Substitutions in a nanobody against an Enterobacterales phage protein

The surface this nanobody covered in the models was largely helical. It joined the helix near the target's N-terminus to a later helix and the loop leading into it, and it had a hydrophobic centre bordered by lysines and acidic residues. The target is a phage protein from Enterobacterales, and the sequence used may be only one domain of it.

Target sequence: MTPIQFIEKNVISELVKQGFDNTVARISADRAVDHYRRSASASAKGKMFDDCLCIAKAWAKKYQKNKVLM

Starting nanobody (VHH): QVQLVESGGGSVQAGGSLRLSCAASGSTSSISTVGWFRQAPGKEREGVAALFRKSRFTYYANSVKGRFTVSLDNAKNTVYLQMNSLKPEDTALYYCAATSDGGFYPFDVSQYDYWGQGTQVTVSA

Modelled complex:
Amino acid sequence: MTPIQFIEKNVISELVKQGFDNTVARISADRAVDHYRRSASASAKGKMFDDCLCIAKAWAKKYQKNKVLM
Amino acid sequence: QVQLVESGGGSVQAGGSLRLSCAASGSTSSISTVGWFRQAPGKEREGVAALFRKSRFTYYANSVKGRFTVSLDNAKNTVYLQMNSLKPEDTALYYCAATSDGGFYPFDVSQYDYWGQGTQVTVSA
């Protein structure tokens, strides 16, 4: 399983579990993937999932309040 | 700089339960991810369960979902693996592992810097 596949699957499922709409969770996971791509390096690799989940949740809160931002 | 000590292994009949412990000592504040792995004779080491310390996100192998639960006691620097509804196929040497640089896929063995010696779990029919 690649890092991007792992982020997509597990961020979406975790945000849905936390009560976000599925569409919001999918878009927010894309923002986490964007973060991964901008930050990709061997030295940053180990702590990235927690950061990606944190970033996705921040976006999900914004998107859930205002779907136009999607 | 980090030492991991597993305990709680043993023999149990199918349907039984065991709780494994992984006590961490040393420079434990830098640990980002703890994983449980197992290896049966003639098989490759496989991931069982993992915990990301910052988010408390937990991840499980499909074969153990709903039966196994990983948890953390921060005060004791100890991670637990509660194993319920045990099956003969769960028989293996169980390892805990830790890293300060945990990646994304927590069952990637190569990302773990520290390993315990393993504790044997044997499940008889």

All structures were computed, and each effect reflects a model's assessment of the interface rather than a measurement. Residues are numbered sequentially along each chain, not by an antibody scheme.

In the starting complex, the binder's CDR3 placed F104 among target P3, F6, I7, Y36, M48 and F49. Beside it, Y105 and P106 rested on target F6, and G102 formed a backbone hydrogen bond with target G46. From CDR2, F52, F57 and Y59 together covered target F6, N10, E14, F49, D50 and L53. Binder S55 hydrogen-bonded to target D50, and binder K54 formed a salt bridge with target D51.

Each variant was compared with its parent, the best design up to that point. All substitutions were in the binder.

Variant 1. F57L/G102F/Y105R was expected to hurt binding severely. In the parent, F57 lay across target N10, E14, F49 and L53, G102 bonded to the backbone of target G46, and Y105 covered target F6. The variant could not be placed reliably on the target. A smaller side chain at 57, a bulky ring in place of glycine, or a charge beside target F6 could each have been responsible.

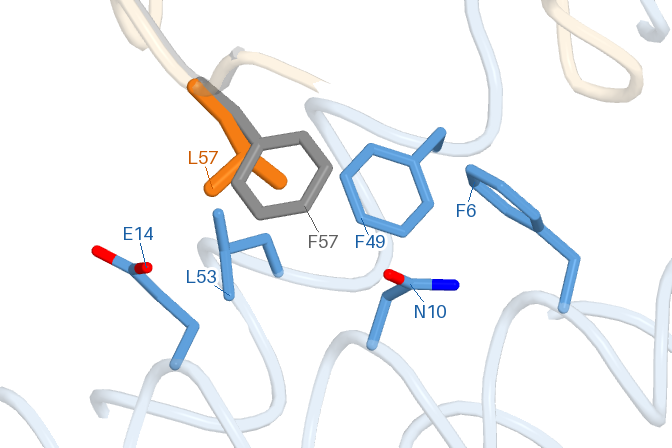
F57L near target F6, N10, E14, F49 and L53, with the variant laid onto the parent's pose; in the close-ups the old side chain is gray, the new one orange and target residues blue. These views use one predicted model apiece and draw its polar contacts as dashes; the description keeps to bonds found in a majority of the models.

Variant 2. With F104W/Y105I, predicted binding was reduced. F104 had occupied the hydrophobic centre of the site, with Y105 next to it on target F6. Tryptophan may have been too large for that space, or the branched isoleucine may have fitted poorly against F6, but no dependable model of the complex emerged to distinguish these ideas.

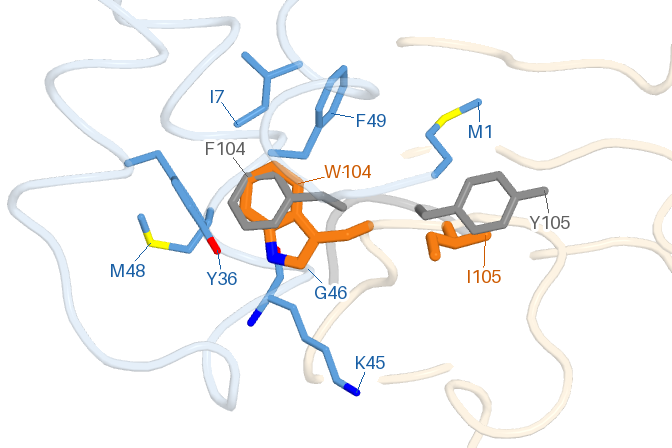
F104W/Y105I with target M1, I7, Y36, K45, G46, M48 and F49.

Variant 3. F57H/G102Y/G103N was predicted to be strongly deleterious. Histidine put a smaller, more polar ring where F57 had met target F49 and L53. The other substitutions removed both CDR3 glycines, including G103, which had only grazed target K45, G46 and F49. Glycine permits backbone angles that other residues disfavor, so the loop may have lost its shape, although the binding mode was too uncertain to tell.

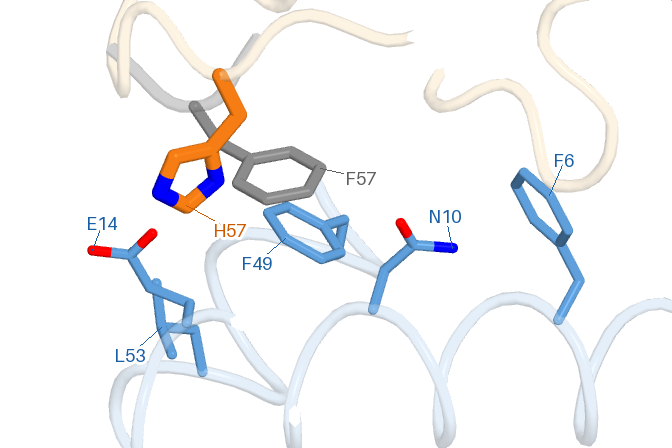
F57H with target F6, N10, E14, F49 and L53.

Variant 4. F52L/Y59K underperformed its parent in silico by a wide margin. These CDR2 rings had covered neighbouring patches, F52 on target F49 and D50, and Y59 on target F6 and N10. Leucine and lysine lack a flat aromatic face, and lysine also brings charge to an uncharged patch. Either loss might explain why the model found no clear placement.

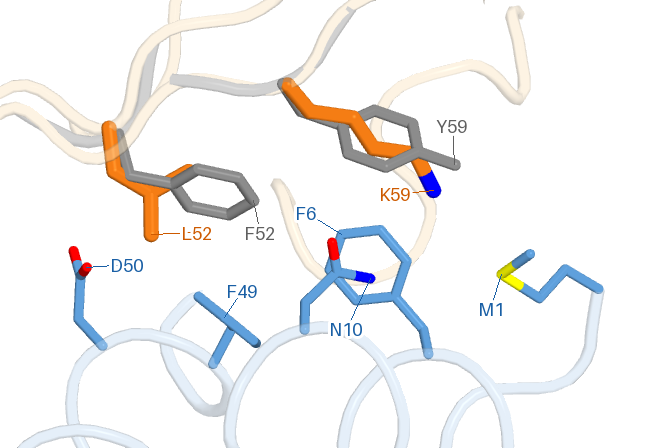
F52L/Y59K, laid onto the parent's pose, with target M1, F6, N10, F49 and D50.

Variant 5. F52W/Y105G was expected to be a weaker binder. It enlarged the ring that sat against target F49 and D50 and removed a side chain that covered target F6. Crowding at the first site and a gap at the second were both plausible, and the new contacts remained unresolved.

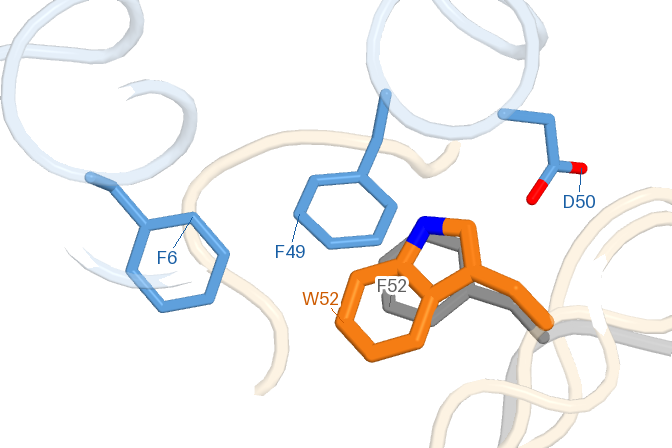
F52W with target F6, F49 and D50.

Variant 6. Predicted binding fell sharply with R53H/S55F. R53 had only brushed target D50, whereas S55 had hydrogen-bonded to it. Phenylalanine cannot replace that hydroxyl and would bring a large nonpolar group up to a carboxylate. This made S55F the more obvious suspect, but it was not tested alone and the variant gave no trustworthy pose.

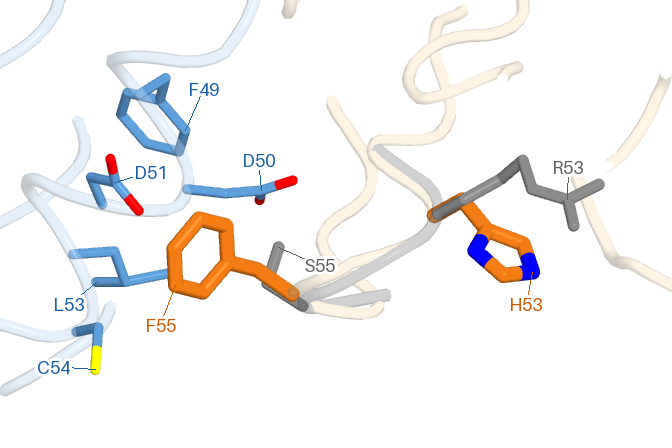
R53H/S55F, laid onto the parent's pose, with target F49, D50, D51, L53 and C54.

Variant 7. F52S/S55T was expected to be a much weaker binder. Serine at 52 removed the ring that had lain on target F49. Threonine at 55 kept a hydroxyl for target D50 but added a methyl group that could restrict its orientation. Lost hydrophobic packing was a reasonable explanation, though the model could not settle on a complex.

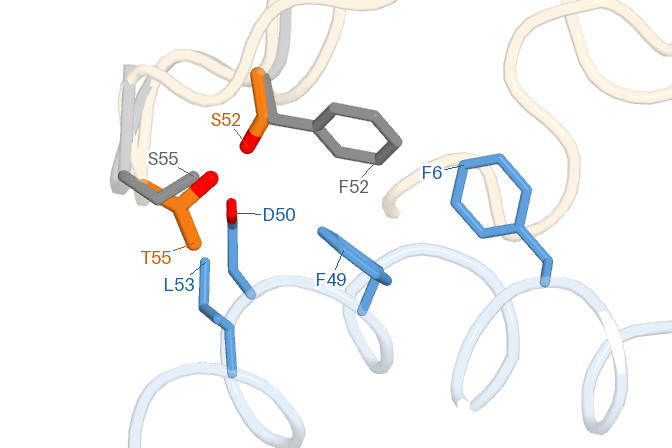
F52S/S55T, laid onto the parent's pose, with target F6, F49, D50 and L53.

Variant 8. For S32N/S100D, the predicted effect was strongly deleterious. Both serines had been peripheral, S32 in CDR1 near target G46 and D50, and S100 in CDR3 near target K47. An aspartate might have been expected to pair with that lysine, yet no convincing pose resulted. The parent's faint contacts did not explain so large a change.

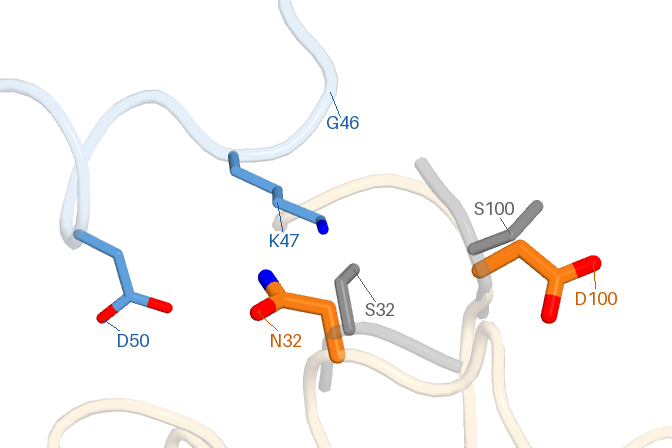
S32N/S100D with target G46, K47 and D50.

Variant 9. K54D on its own was expected to hurt. In this parent, K54 lay against target D50 and formed a salt bridge with target D51. Reversing the charge removed that pairing and would have put an acid near other acids. That may have been the cost in this background, although the aspartate's actual position was uncertain.

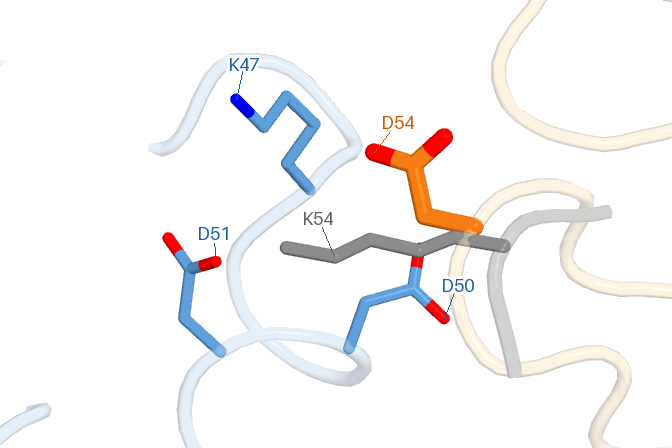
K54D with target K47, D50 and D51.

Variant 10. F52W/Y105G/P106A greatly underperformed in silico, again without a well-defined complex. It differed from variant 5 only by P106A, and its predicted loss was larger. This suggested that P106 contributed, either through its contact with target F6 or by stiffening CDR3.

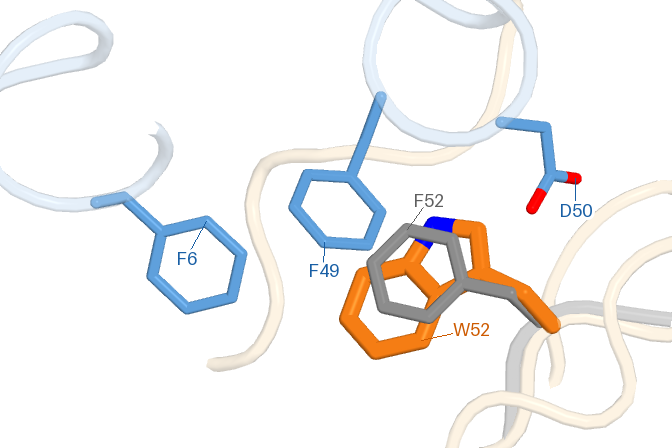
F52W, laid onto the parent's pose, with target F6, F49 and D50.

Variant 11. With S32H/Y105M, predicted binding was improved. S32 had scarcely reached the target, whereas the larger H32 rested against target M48. M105 kept the contact with target F6, perhaps because its flexible, unbranched, nonpolar chain could adapt to the ring. The salt bridge from binder K54 to target D51 disappeared. Neither substitution could be credited separately, and both were carried into the new parent.

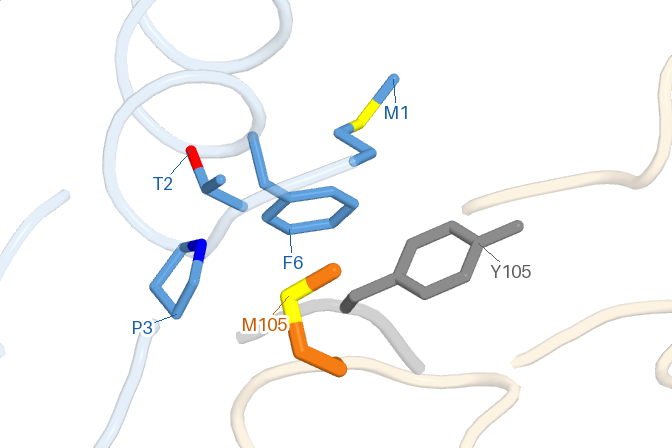
Y105M with target M1, T2, P3 and F6.

Variant 12. G103M was predicted to be highly deleterious. In the current parent, G103 formed a backbone hydrogen bond with target F49. M103 bonded to the backbone of target G46 instead, and binder M105 gained a contact with target M1. The switch suggested that adding a side chain had moved the loop into a less favorable position, which the extra contact did not offset.

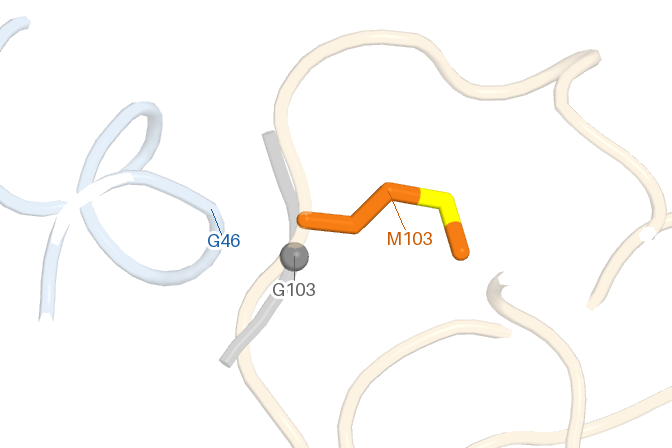
G103M with target G46.

Variant 13. S55T/F57Y/M105L was expected to hurt a great deal. Each substitution was conservative: an added methyl beside target D50, an added hydroxyl on the ring spanning target N10, E14, F49 and L53, and a branched chain in place of methionine on target F6. Even so, the model no longer gave a reliable complex. At least one site, or the combination, seemed sensitive to exact shape.

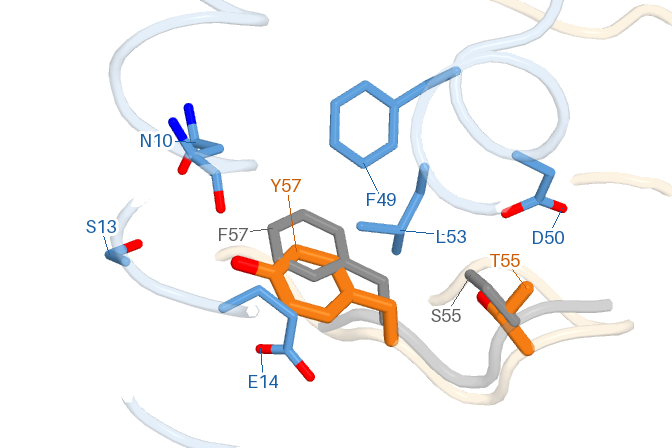
S55T/F57Y, laid onto the parent's pose, with target N10, S13, E14, F49, D50 and L53.

Variant 14. F57P/G102A/F104Y greatly reduced predicted binding. Proline removed the ring at 57 and would constrain the CDR2 backbone. Alanine added bulk at G102, which now lay loosely by target K45 and M48. Tyrosine brought a hydroxyl into the mostly nonpolar pocket around F104, which in this parent also included target K47 and C52. With the pose unresolved, all of these remained possible causes.

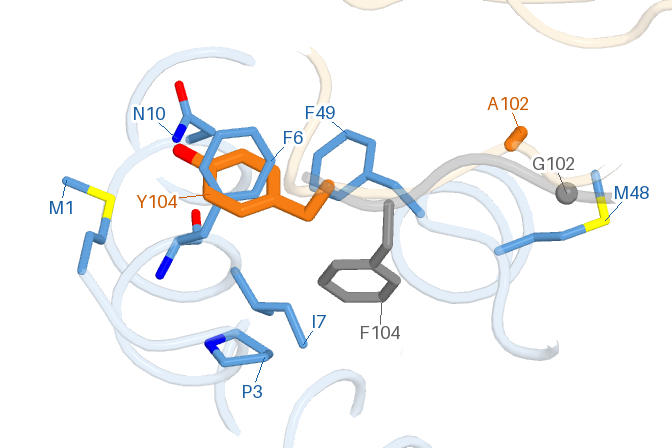
G102A/F104Y, laid onto the parent's pose, with target M1, P3, F6, I7, N10, M48 and F49.

Variant 15. K54D/V109E/Q111A outperformed the parent in silico. K54 had packed against target D50 and made a backbone hydrogen bond to it. D54 formed a salt bridge with target K47, while staying close to the like charge of D50. Position 109 had no consistent target contact before or after, A111 lost the contact Q111 had made with target K45, and binder F52 came away from target D50. The contrast with variant 9 suggested that context mattered: this parent had no salt bridge to target D51 left to lose, and the accompanying substitutions may also have contributed. All three were kept in the new parent.

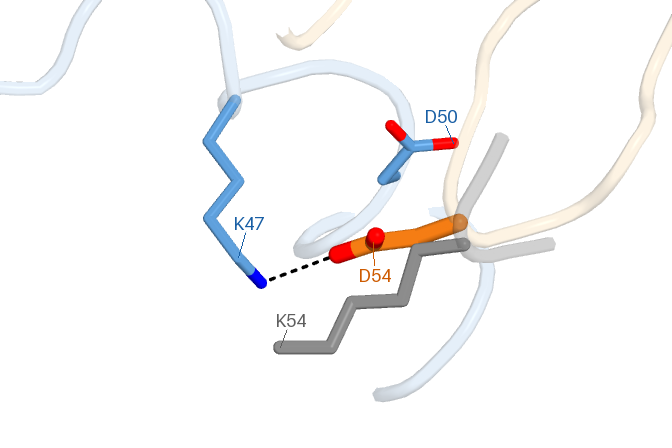
K54D with target K47 and D50.

Variant 16. T33V was predicted to be beneficial. This CDR1 substitution exchanged a hydroxyl for a methyl with little change in size, and both residues made only glancing contact with target G46. Elsewhere, a backbone hydrogen bond to target D50 was gained by binder D54 and lost by binder S55. Direct contacts did not explain the gain, which may have come from a small adjustment of the loops. This variant became the parent.

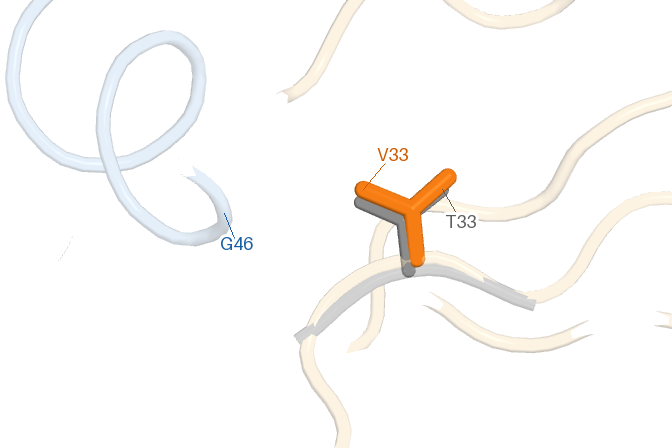
T33V with target G46.

Variant 17. D54K was expected to give a far weaker binder. D54 had paired with target K47 and made both packing and a backbone hydrogen bond with target D50. The restored lysine only skimmed K47, and the binder shifted on the target. This single substitution showed that the model favored aspartate in this background, probably because it attracted K47 where lysine would repel it.

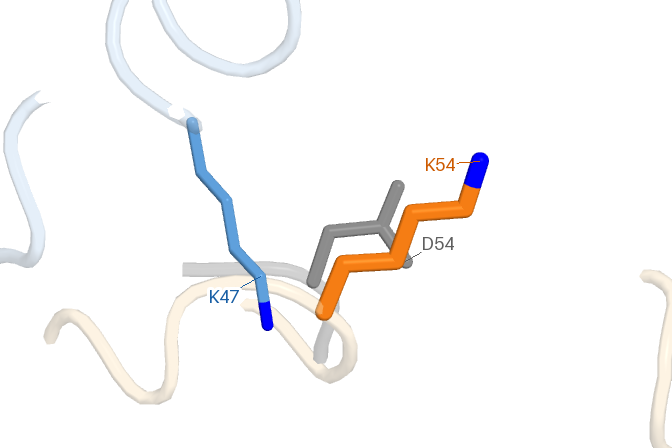
D54K with target K47, the parent being laid onto the variant's pose.

Variant 18. D101E/G103Y markedly underperformed in silico. Position 101 stayed on the fringe of target A44 and K45. G103 had lightly touched target K45 and G46, whereas Y103 reached target P3. Binder S55 gained packing on target D50, but D54 lost its backbone hydrogen bond to that residue and F104 lost contact with target G46. As in variant 12, bulk at 103 may have disturbed the loop, though D101E could not be excluded.

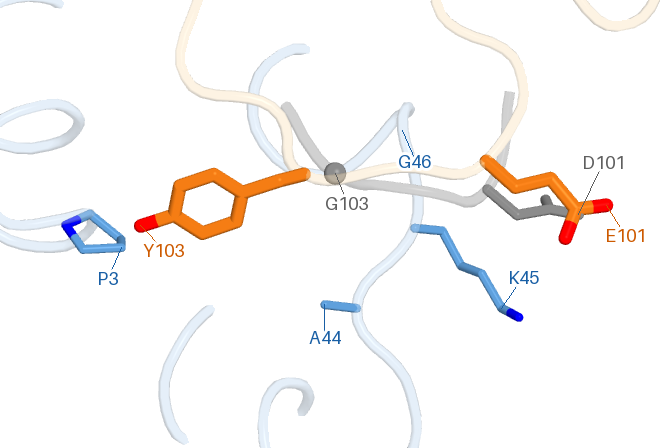
D101E/G103Y with target P3, A44, K45 and G46.

The best design overall was variant 16, which carried S32H/T33V/K54D/Y105M/V109E/Q111A. Its predicted binding was far better than that of the starting nanobody, and its interface was modelled with confidence.

Final sequence: QVQLVESGGGSVQAGGSLRLSCAASGSTSSIHVVGWFRQAPGKEREGVAALFRDSRFTYYANSVKGRFTVSLDNAKNTVYLQMNSLKPEDTALYYCAATSDGGFMPFDESAYDYWGQGTQVTVSA

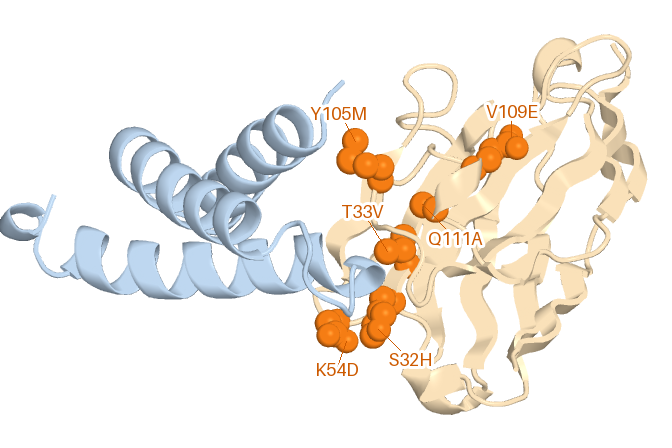
The whole final complex, with the target pale blue, the binder pale orange and side chains that differ from the start as orange spheres.

For this target, the predictions favored aromatic cover of the hydrophobic patch around its F6 and F49. Binder F104 filled the centre among target P3, F6, I7, Y36, M48 and F49, flanked by F52, F57 and Y59, while flexible M105 and rigid P106 lay on target F6. Every variant that replaced one of those four aromatic residues was predicted to bind less well, although each carried other substitutions too.

At the charged rim, the predictions favored a small hydroxyl at binder 55 for target D50 and, in the improved background only, aspartate at 54 for target K47. They also favored valine over threonine at 33. Histidine at 32, which finally rested on target G46 and K47, was favored together with M105, while the separate value of E109 and A111 remained unknown.

The models argued against adding bulk at binder G103 and, less directly, against replacing G102 or P106, resizing the aromatic side chains, or returning a positive charge to 54 once it faced target K47.